# A helical minibinder on a cupin barrel

The starting design was a 92-residue helical minibinder modelled against the strands and loops of a Cupin 2 conserved barrel domain-containing protein from Desulfovibrio.

Target sequence: MTQPNHETIINTRNVLVRVMRLGPRESSPQHFHTEITDTMVGLSGPVVVTEHAVAAITSGEQTGTPQPKEKATEVAVSLAPGERHSVPPLTSHSVSNPGDEPVEYLLIQGVGKYDFILTV

Starting design: MSKKERKVEKALDQAAEEAKKKGDPDGLEAVKILKTLLRRVKGKFDNDPEAFEKFLSNEETFEALIIFVAGENPRKLRAFRKFLRFIFKDRR

Computed backbone of the complex, before any changes:
Amino acid sequence: MTQPNHETIINTRNVLVRVMRLGPRESSPQHFHTEITDTMVGLSGPVVVTEHAVAAITSGEQTGTPQPKEKATEVAVSLAPGERHSVPPLTSHSVSNPGDEPVEYLLIQGVGKYDFILTV
Amino acid sequence: MSKKERKVEKALDQAAEEAKKKGDPDGLEAVKILKTLLRRVKGKFDNDPEAFEKFLSNEETFEALIIFVAGENPRKLRAFRKFLRFIFKDRR
């Protein structure tokens, strides 16, 4: 429960394409996908994609034990209408509307098993 | 209608004809998907023709879509790469 309002344009075994809608100052839940890549294109704007990268990808025990929460590494990309950004699998992200007017973006998802994993 | 949009529509029609001649149902399905996408996205840019032009000019968006539609099928990828070259690398 929590995905933004949307309209499905294309739904095939390999690709899912939707128009996503965000009201004023609304954000999607923070989430990730295990197999699919999200490609987002701004339709109206701006739309901000925020990735919550985990810095703990090393052995951890040799340089300390980093925790994902302790390394709050966030990268934000603002999409004007027509601009594109892709988020790879296993990357926690959210999409937000920082403005006072509703916005839309195109979401192209594939290839692989679709899931939607909340990361709170 | 912009010249870029006409070029894209012509390229899709040509890709569909080529797929029919080769008996390539995957290619026909991919053209149908791209046509559907373009029709719906065009409506989202009604008041912003520069943004629609940016979308139409974004080769990486089309390439990502084609890879998703084609999967890892080399024949489909080759056919769609010819489509992309026609749209993005025409030097007249």

The binder's helix 2 lay across target Ile10, Leu106 and Leu43, helix 3 met the target's Pro81–Glu83 stretch, and helix 4 reached from target Arg84 to Val111. All structures were computed, and each outcome reflects how a structure prediction model rated the interface, not a measurement. Each mutant was built on, and compared with, the best design so far, called the parent sequence. Changes always refer to the binder.

## The hydrophobic face and its charged rim

I33W/F68V altered Ile33 in helix 2, which touched target Ile10, and Phe68 in helix 4, which lay against target Val15 and Ile108–Val111. The mutant ranked about the same and was set aside. Trp33 added target Thr12, while Val68 gave up target Gln109 and Val111; these effects may have cancelled.

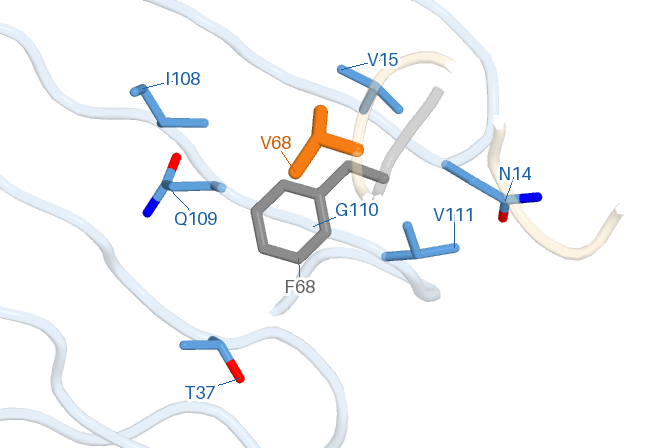
F68V near target Val15, Ile108 and Val111, with the old side chain gray, the new one orange and target residues blue. Only one of the repeated predictions is pictured each time, with dashes for its possible hydrogen bonds; only those that persist from model to model count as bonds in the text.

I33F/F45W paired another change at Ile33 with one at Phe45, which rested on target Leu43, Pro81 and Gly82 from helix 2. Predicted affinity fell steeply, and the model could not place the binder reliably. Tryptophan may have been too bulky there, though neither change was tried alone.

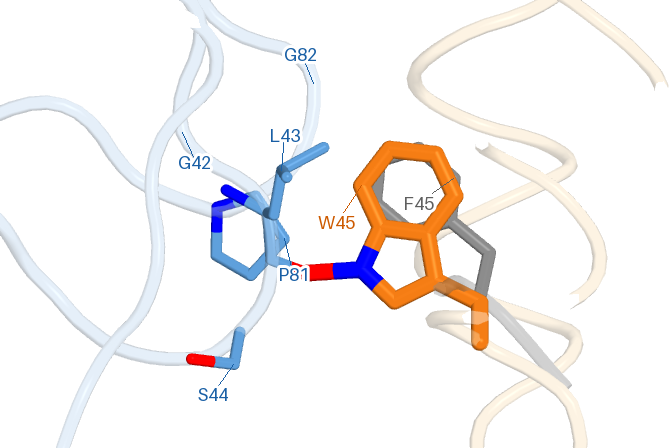
F45W beside target Leu43, Pro81 and Gly82.

In F55Y/N58Q, Phe55 of helix 3 had contacted target Val41, and the loop residue Asn58 had grazed target Arg84. The ranking hardly moved, so the parent sequence stayed. Tyr55 kept its contact, and Gln58 hydrogen-bonded to the backbone of target Gly82, to no evident advantage.

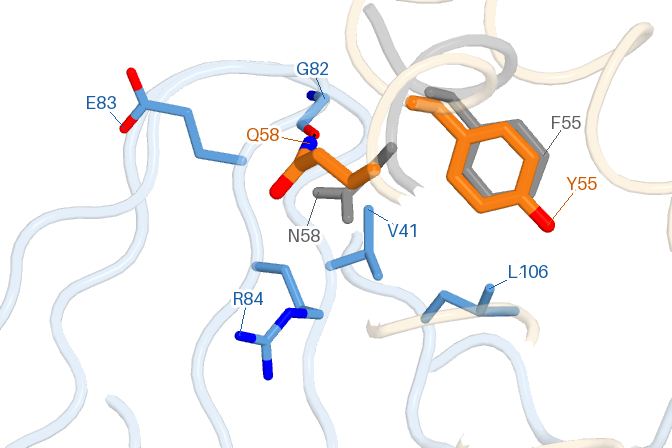
F55Y/N58Q with target Val41, Gly82 and Arg84.

R40E/I67L replaced Arg40 in helix 2, which touched target Ile9 and formed a salt bridge with target Glu7, and Ile67 in helix 4, which brushed target Val111. Predicted affinity was essentially unchanged, and neither change was kept. Glu40 still met Ile9 but faced a like charge, and Leu67 had no steady partner. The salt bridge was apparently dispensable.

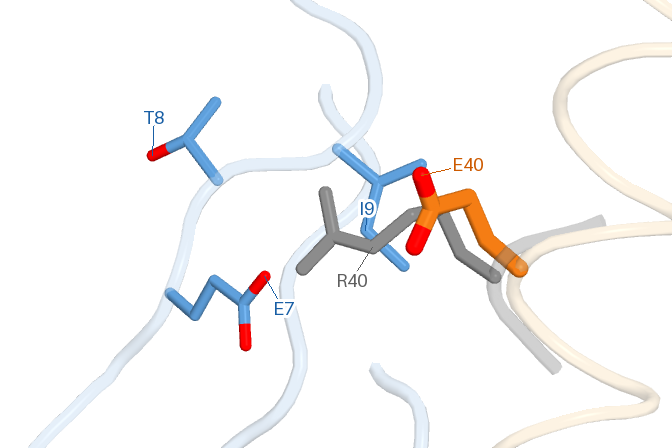
R40E next to target Glu7 and Ile9.

L37F/T61S changed Leu37, set in helix 2 against target Ile10 and Leu106, and Thr61, which lightly touched target Val41, Arg84 and Ile108 from helix 4. This mutant ranked worse. Phe37 additionally reached target Val17 and Ile108, but binder Arg40 and Lys44 lost their bridges to target Glu7 and Glu104. The ring may have gained its packing at its neighbours' expense.

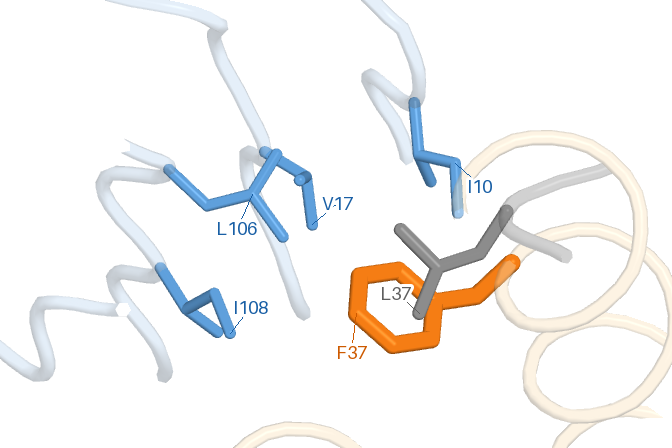
L37F among target Ile10, Val17, Leu106 and Ile108.

## Around the target's Pro81–Arg84 stretch

F45I/E60N removed the Phe45 ring from target Leu43 and Pro81, along with Glu60 of helix 4, a salt-bridge partner of target Arg84. The pair was predicted to weaken binding greatly, and no dependable complex emerged. A branched side chain may have fitted the ring's site poorly.

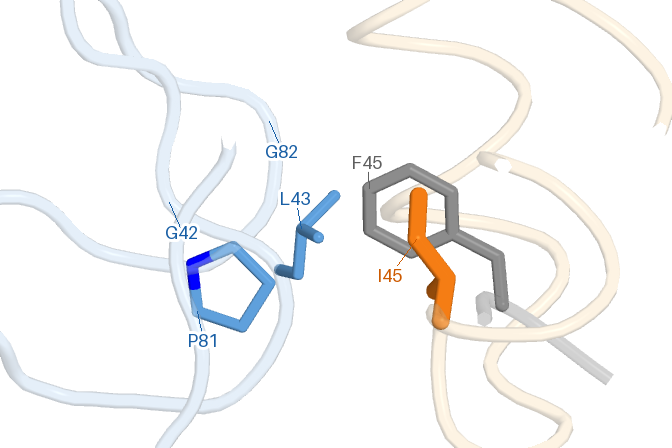
F45I with target Leu43, Pro81 and Gly82.

A51G/N58D changed Ala51, which sat in helix 3 against target Pro81, and Asn58, at the fringe of target Arg84. Predicted affinity rose, and this became the parent sequence. Gly51 only skimmed the target, whereas Asp58 lay against Arg84 and formed a salt bridge. That pairing plausibly helped, although the glycine may have contributed.

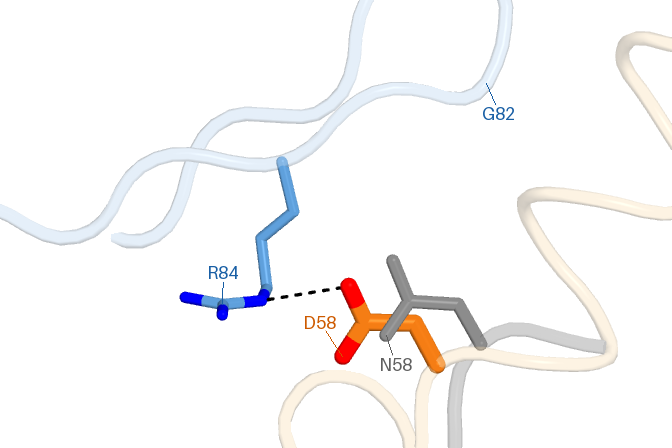
N58D near target Gly82 and Arg84.

G51W/A64F enlarged Gly51, close to target Pro81 and Gly82, and Ala64 of helix 4, close to target Thr39 and Ile108. The result ranked far worse, with no trustworthy placement. One or both sites probably lacked room for a ring.

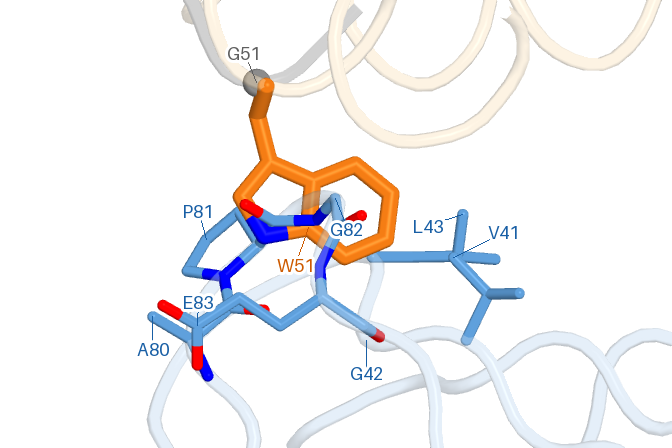
G51W, laid onto the parent's pose, with target Pro81 and Gly82.

F45Y/E60K returned to Phe45, on target Leu43, Pro81 and Gly82, and Glu60, paired with target Arg84. It was predicted to strengthen binding, and both changes were carried forward. Tyr45 preserved the packing and added hydrogen bonds to the backbone of target Gly42 and Gly82. Lys60 still touched Arg84 but could not bridge to it. The hydroxyl was the likelier source of the gain, with binder Asp58 still pairing with the arginine.

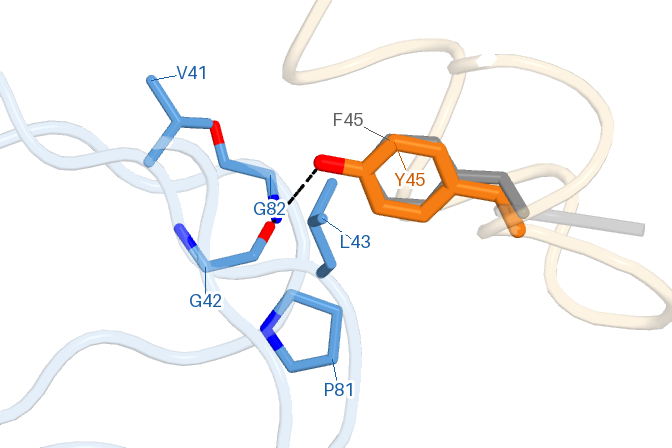
F45Y with target Gly42, Leu43, Pro81 and Gly82.

Y45V/K60I exchanged that hydrogen-bonding tyrosine, and the lysine resting on target Arg84, for branched aliphatic residues. Predicted affinity dropped sharply, and the binder's position became uncertain. Valine could presumably replace neither the ring nor its hydroxyl, though Ile60 may have shared the blame.

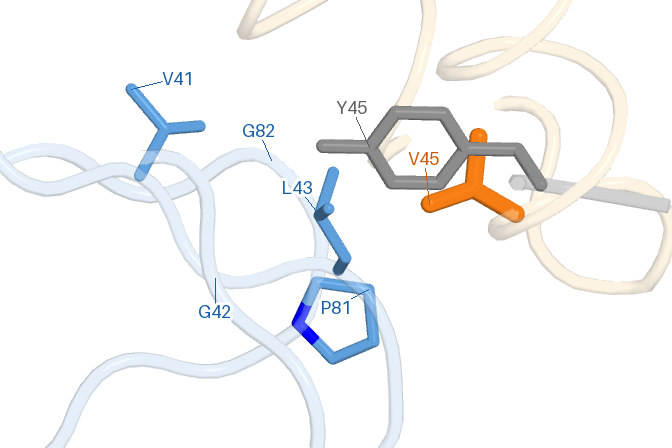
Y45V with target Gly42, Leu43 and Gly82.

## Across the strands and flanking loops

V41I/F68L altered binder Val41, touching target Leu106 from helix 2, and Phe68, by then against target Ile10 and Val15. The combination was expected to hurt. Ile41 kept its partner, and Leu68 traded Ile10 for target Ile108–Val111. These contacts did not explain the decline.

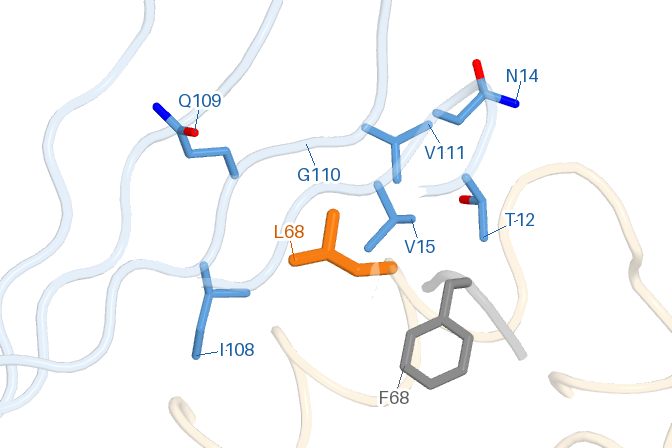
F68L near target Val15, Ile108 and Val111.

K54F replaced Lys54 of helix 3, which lay on target Gly82 and bridged to target Glu83. It ranked far worse, leaving no credible binding mode. A lone change could be blamed here, and this site probably favored a flexible, positive side chain.

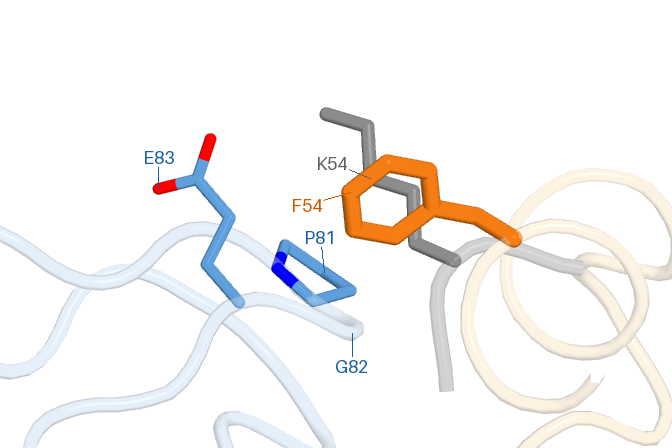
K54F beside target Gly82 and Glu83.

E72W put tryptophan in place of the loop residue Glu72, which touched target Val111. Predicted affinity fell. Trp72 met the same valine and nothing more, so the contacts offered no clear reason.

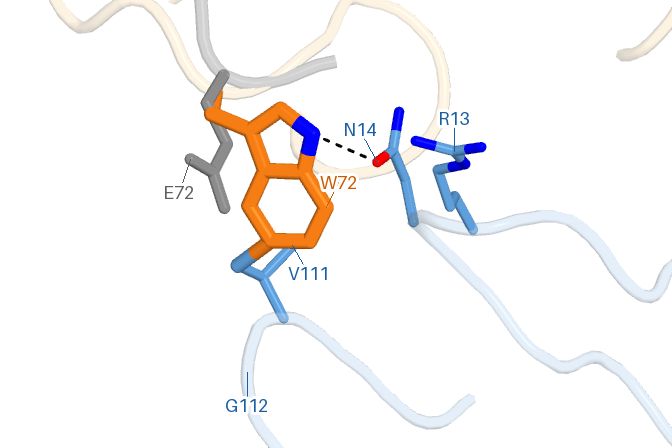
E72W near target Asn14 and Val111.

L37K/D58E changed Leu37, then packed against target Ile9, Ile10 and Val17, and Asp58, the partner of target Arg84. The changes were expected to hurt badly, and the model found no convincing arrangement. Burying a charge among hydrophobic residues was a likely cost, although the longer acid may also have mattered.

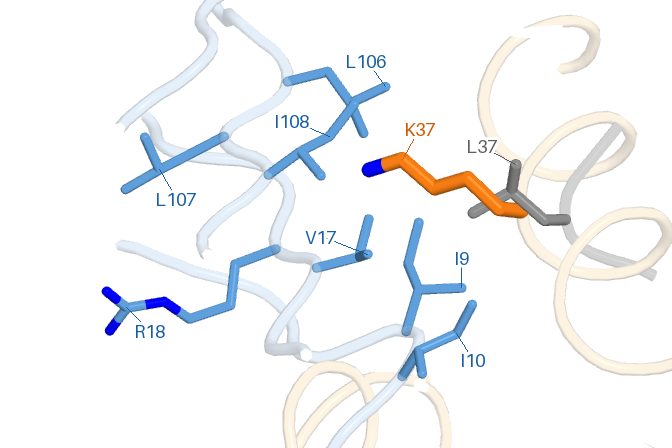
L37K, laid onto the parent's pose, with target Ile9, Ile10 and Val17.

Y45R replaced only the tyrosine that bonded to the backbone of target Gly42 and Gly82. Binding was predicted to weaken severely, with no reliable pose. Arginine can donate hydrogen bonds, so the site apparently also needed a neutral ring of suitable size.

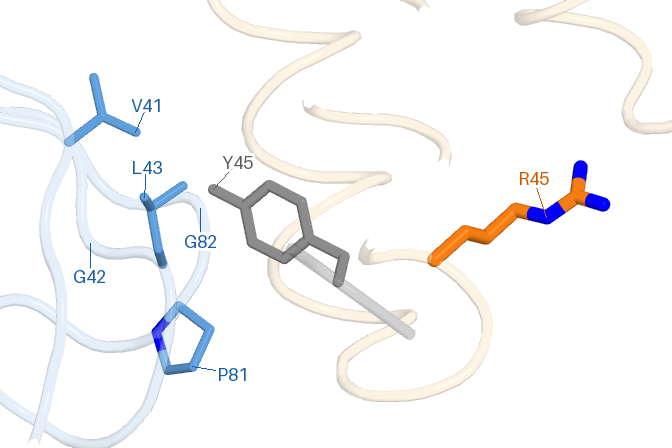
Y45R, laid onto the parent's pose, with target Gly42, Leu43 and Gly82.

F68A cut Phe68, against target Ile10 and Val15, down to a methyl group. The mutant ranked far better and became the parent sequence. Ala68 made only glancing contact with target Val15, Val17 and Ile108, but binder Phe55 regained target Val41 and binder Lys44 bridged to target Glu7. Removing bulk may have let the helices settle. Valine and leucine, each tried with another change, had brought no such gain.

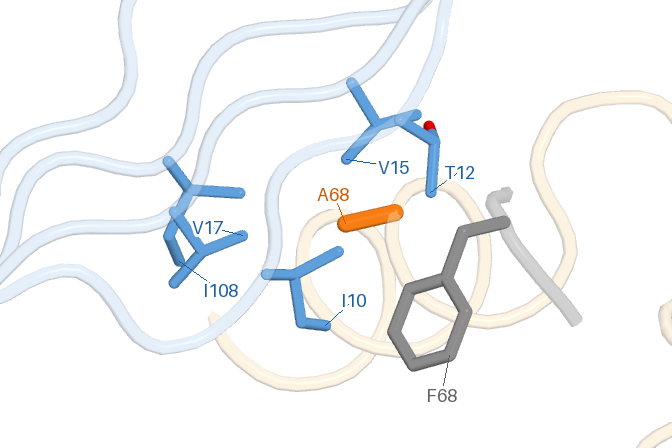
F68A with target Ile10, Val15, Val17 and Ile108.

K54M/V69K replaced Lys54, bridged to target Glu83, and Val69, which brushed target Ile10 from helix 4. Predicted affinity fell a long way. Met54 kept target Gly82 but lost the bridge, while Lys69 merely grazed target Asn14 and Val15. Together with K54F, this suggested that the charge at position 54 mattered.

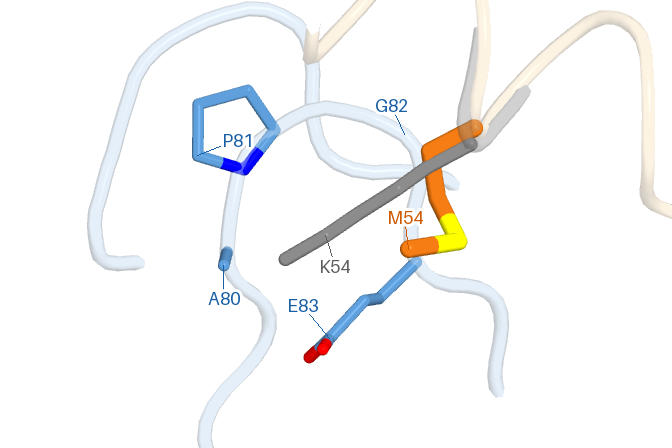
K54M beside target Gly82 and Glu83.

## The ends of helix 2 and the adjoining loop

I33V/D48P changed Ile33 and the loop residue Asp48, in faint contact with target Ile10 and Pro81 respectively. It ranked much worse. Val33 still skimmed Ile10, but Pro48 had no steady contact, the binder shifted, and its Arg40 lost the bridge to target Glu7. Proline may have distorted the loop.

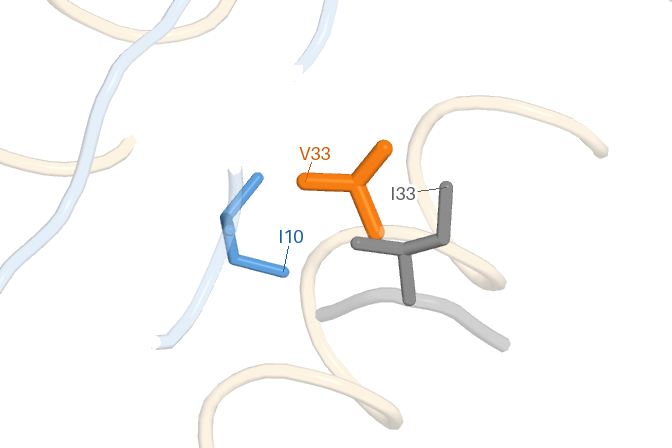
I33V next to target Ile10.

R40Y/D48Y placed tyrosines at Arg40, which met target Glu7 and Ile9, and Asp48, near target Pro81. The pair was predicted to weaken binding. Tyr40 hydrogen-bonded to Glu7 and also reached target Val19, while Tyr48 lay on target Ser44 and Pro81. The added contacts left the loss unexplained.

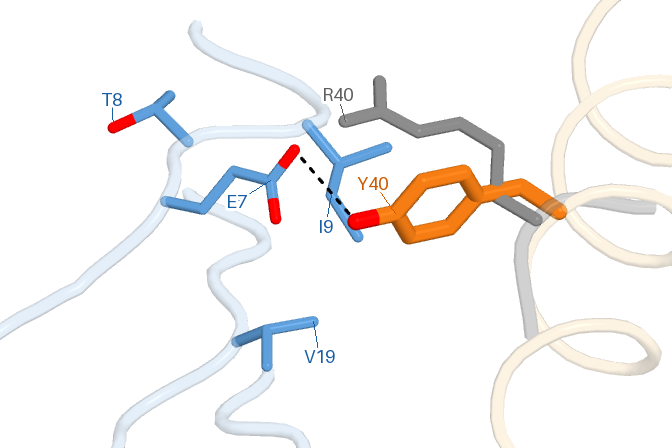
R40Y with target Glu7, Ile9 and Val19.

## The whole interface

The best design was the F68A mutant, carrying F45Y/A51G/N58D/E60K/F68A in all. It ranked far better than the start, and its interface was predicted with confidence.

Final design: MSKKERKVEKALDQAAEEAKKKGDPDGLEAVKILKTLLRRVKGKYDNDPEGFEKFLSDEKTFEALIIAVAGENPRKLRAFRKFLRFIFKDRR

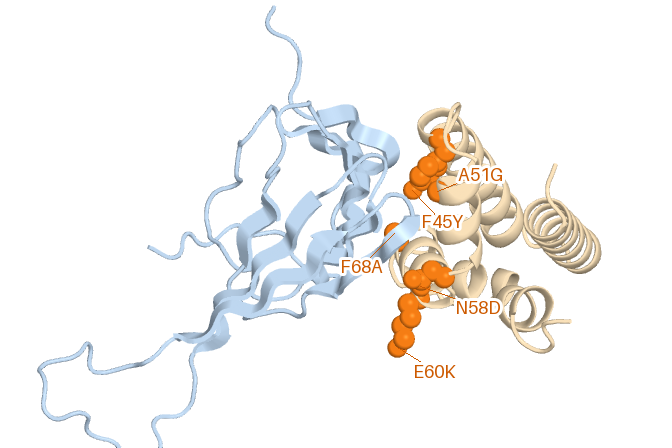
The final complex, with the target pale blue, the binder pale orange and side chains that differ from the start as orange spheres.

The predictions favored a binder with tyrosine at position 45, resting on target Leu43 and Pro81 and bonding to the backbone of target Gly42 and Gly82. They favored binder Lys54 opposite target Glu83 and, less certainly, binder Asp58 opposite target Arg84. Over the target's hydrophobic strands, the preferred design kept Leu37, Phe55 and Leu65, edged by Lys44 reaching target Glu7 and Glu104. Small residues suited binder positions 51, 64 and, most clearly, 68.

The predictions disfavored arginine at binder position 45, phenylalanine at 54 and tryptophan at 72. Paired changes also cautioned against branched or oversized residues at 45, a charge or ring at 37, proline at 48, and rings at 51 or 64. On this surface, fit appeared to matter more than added contact.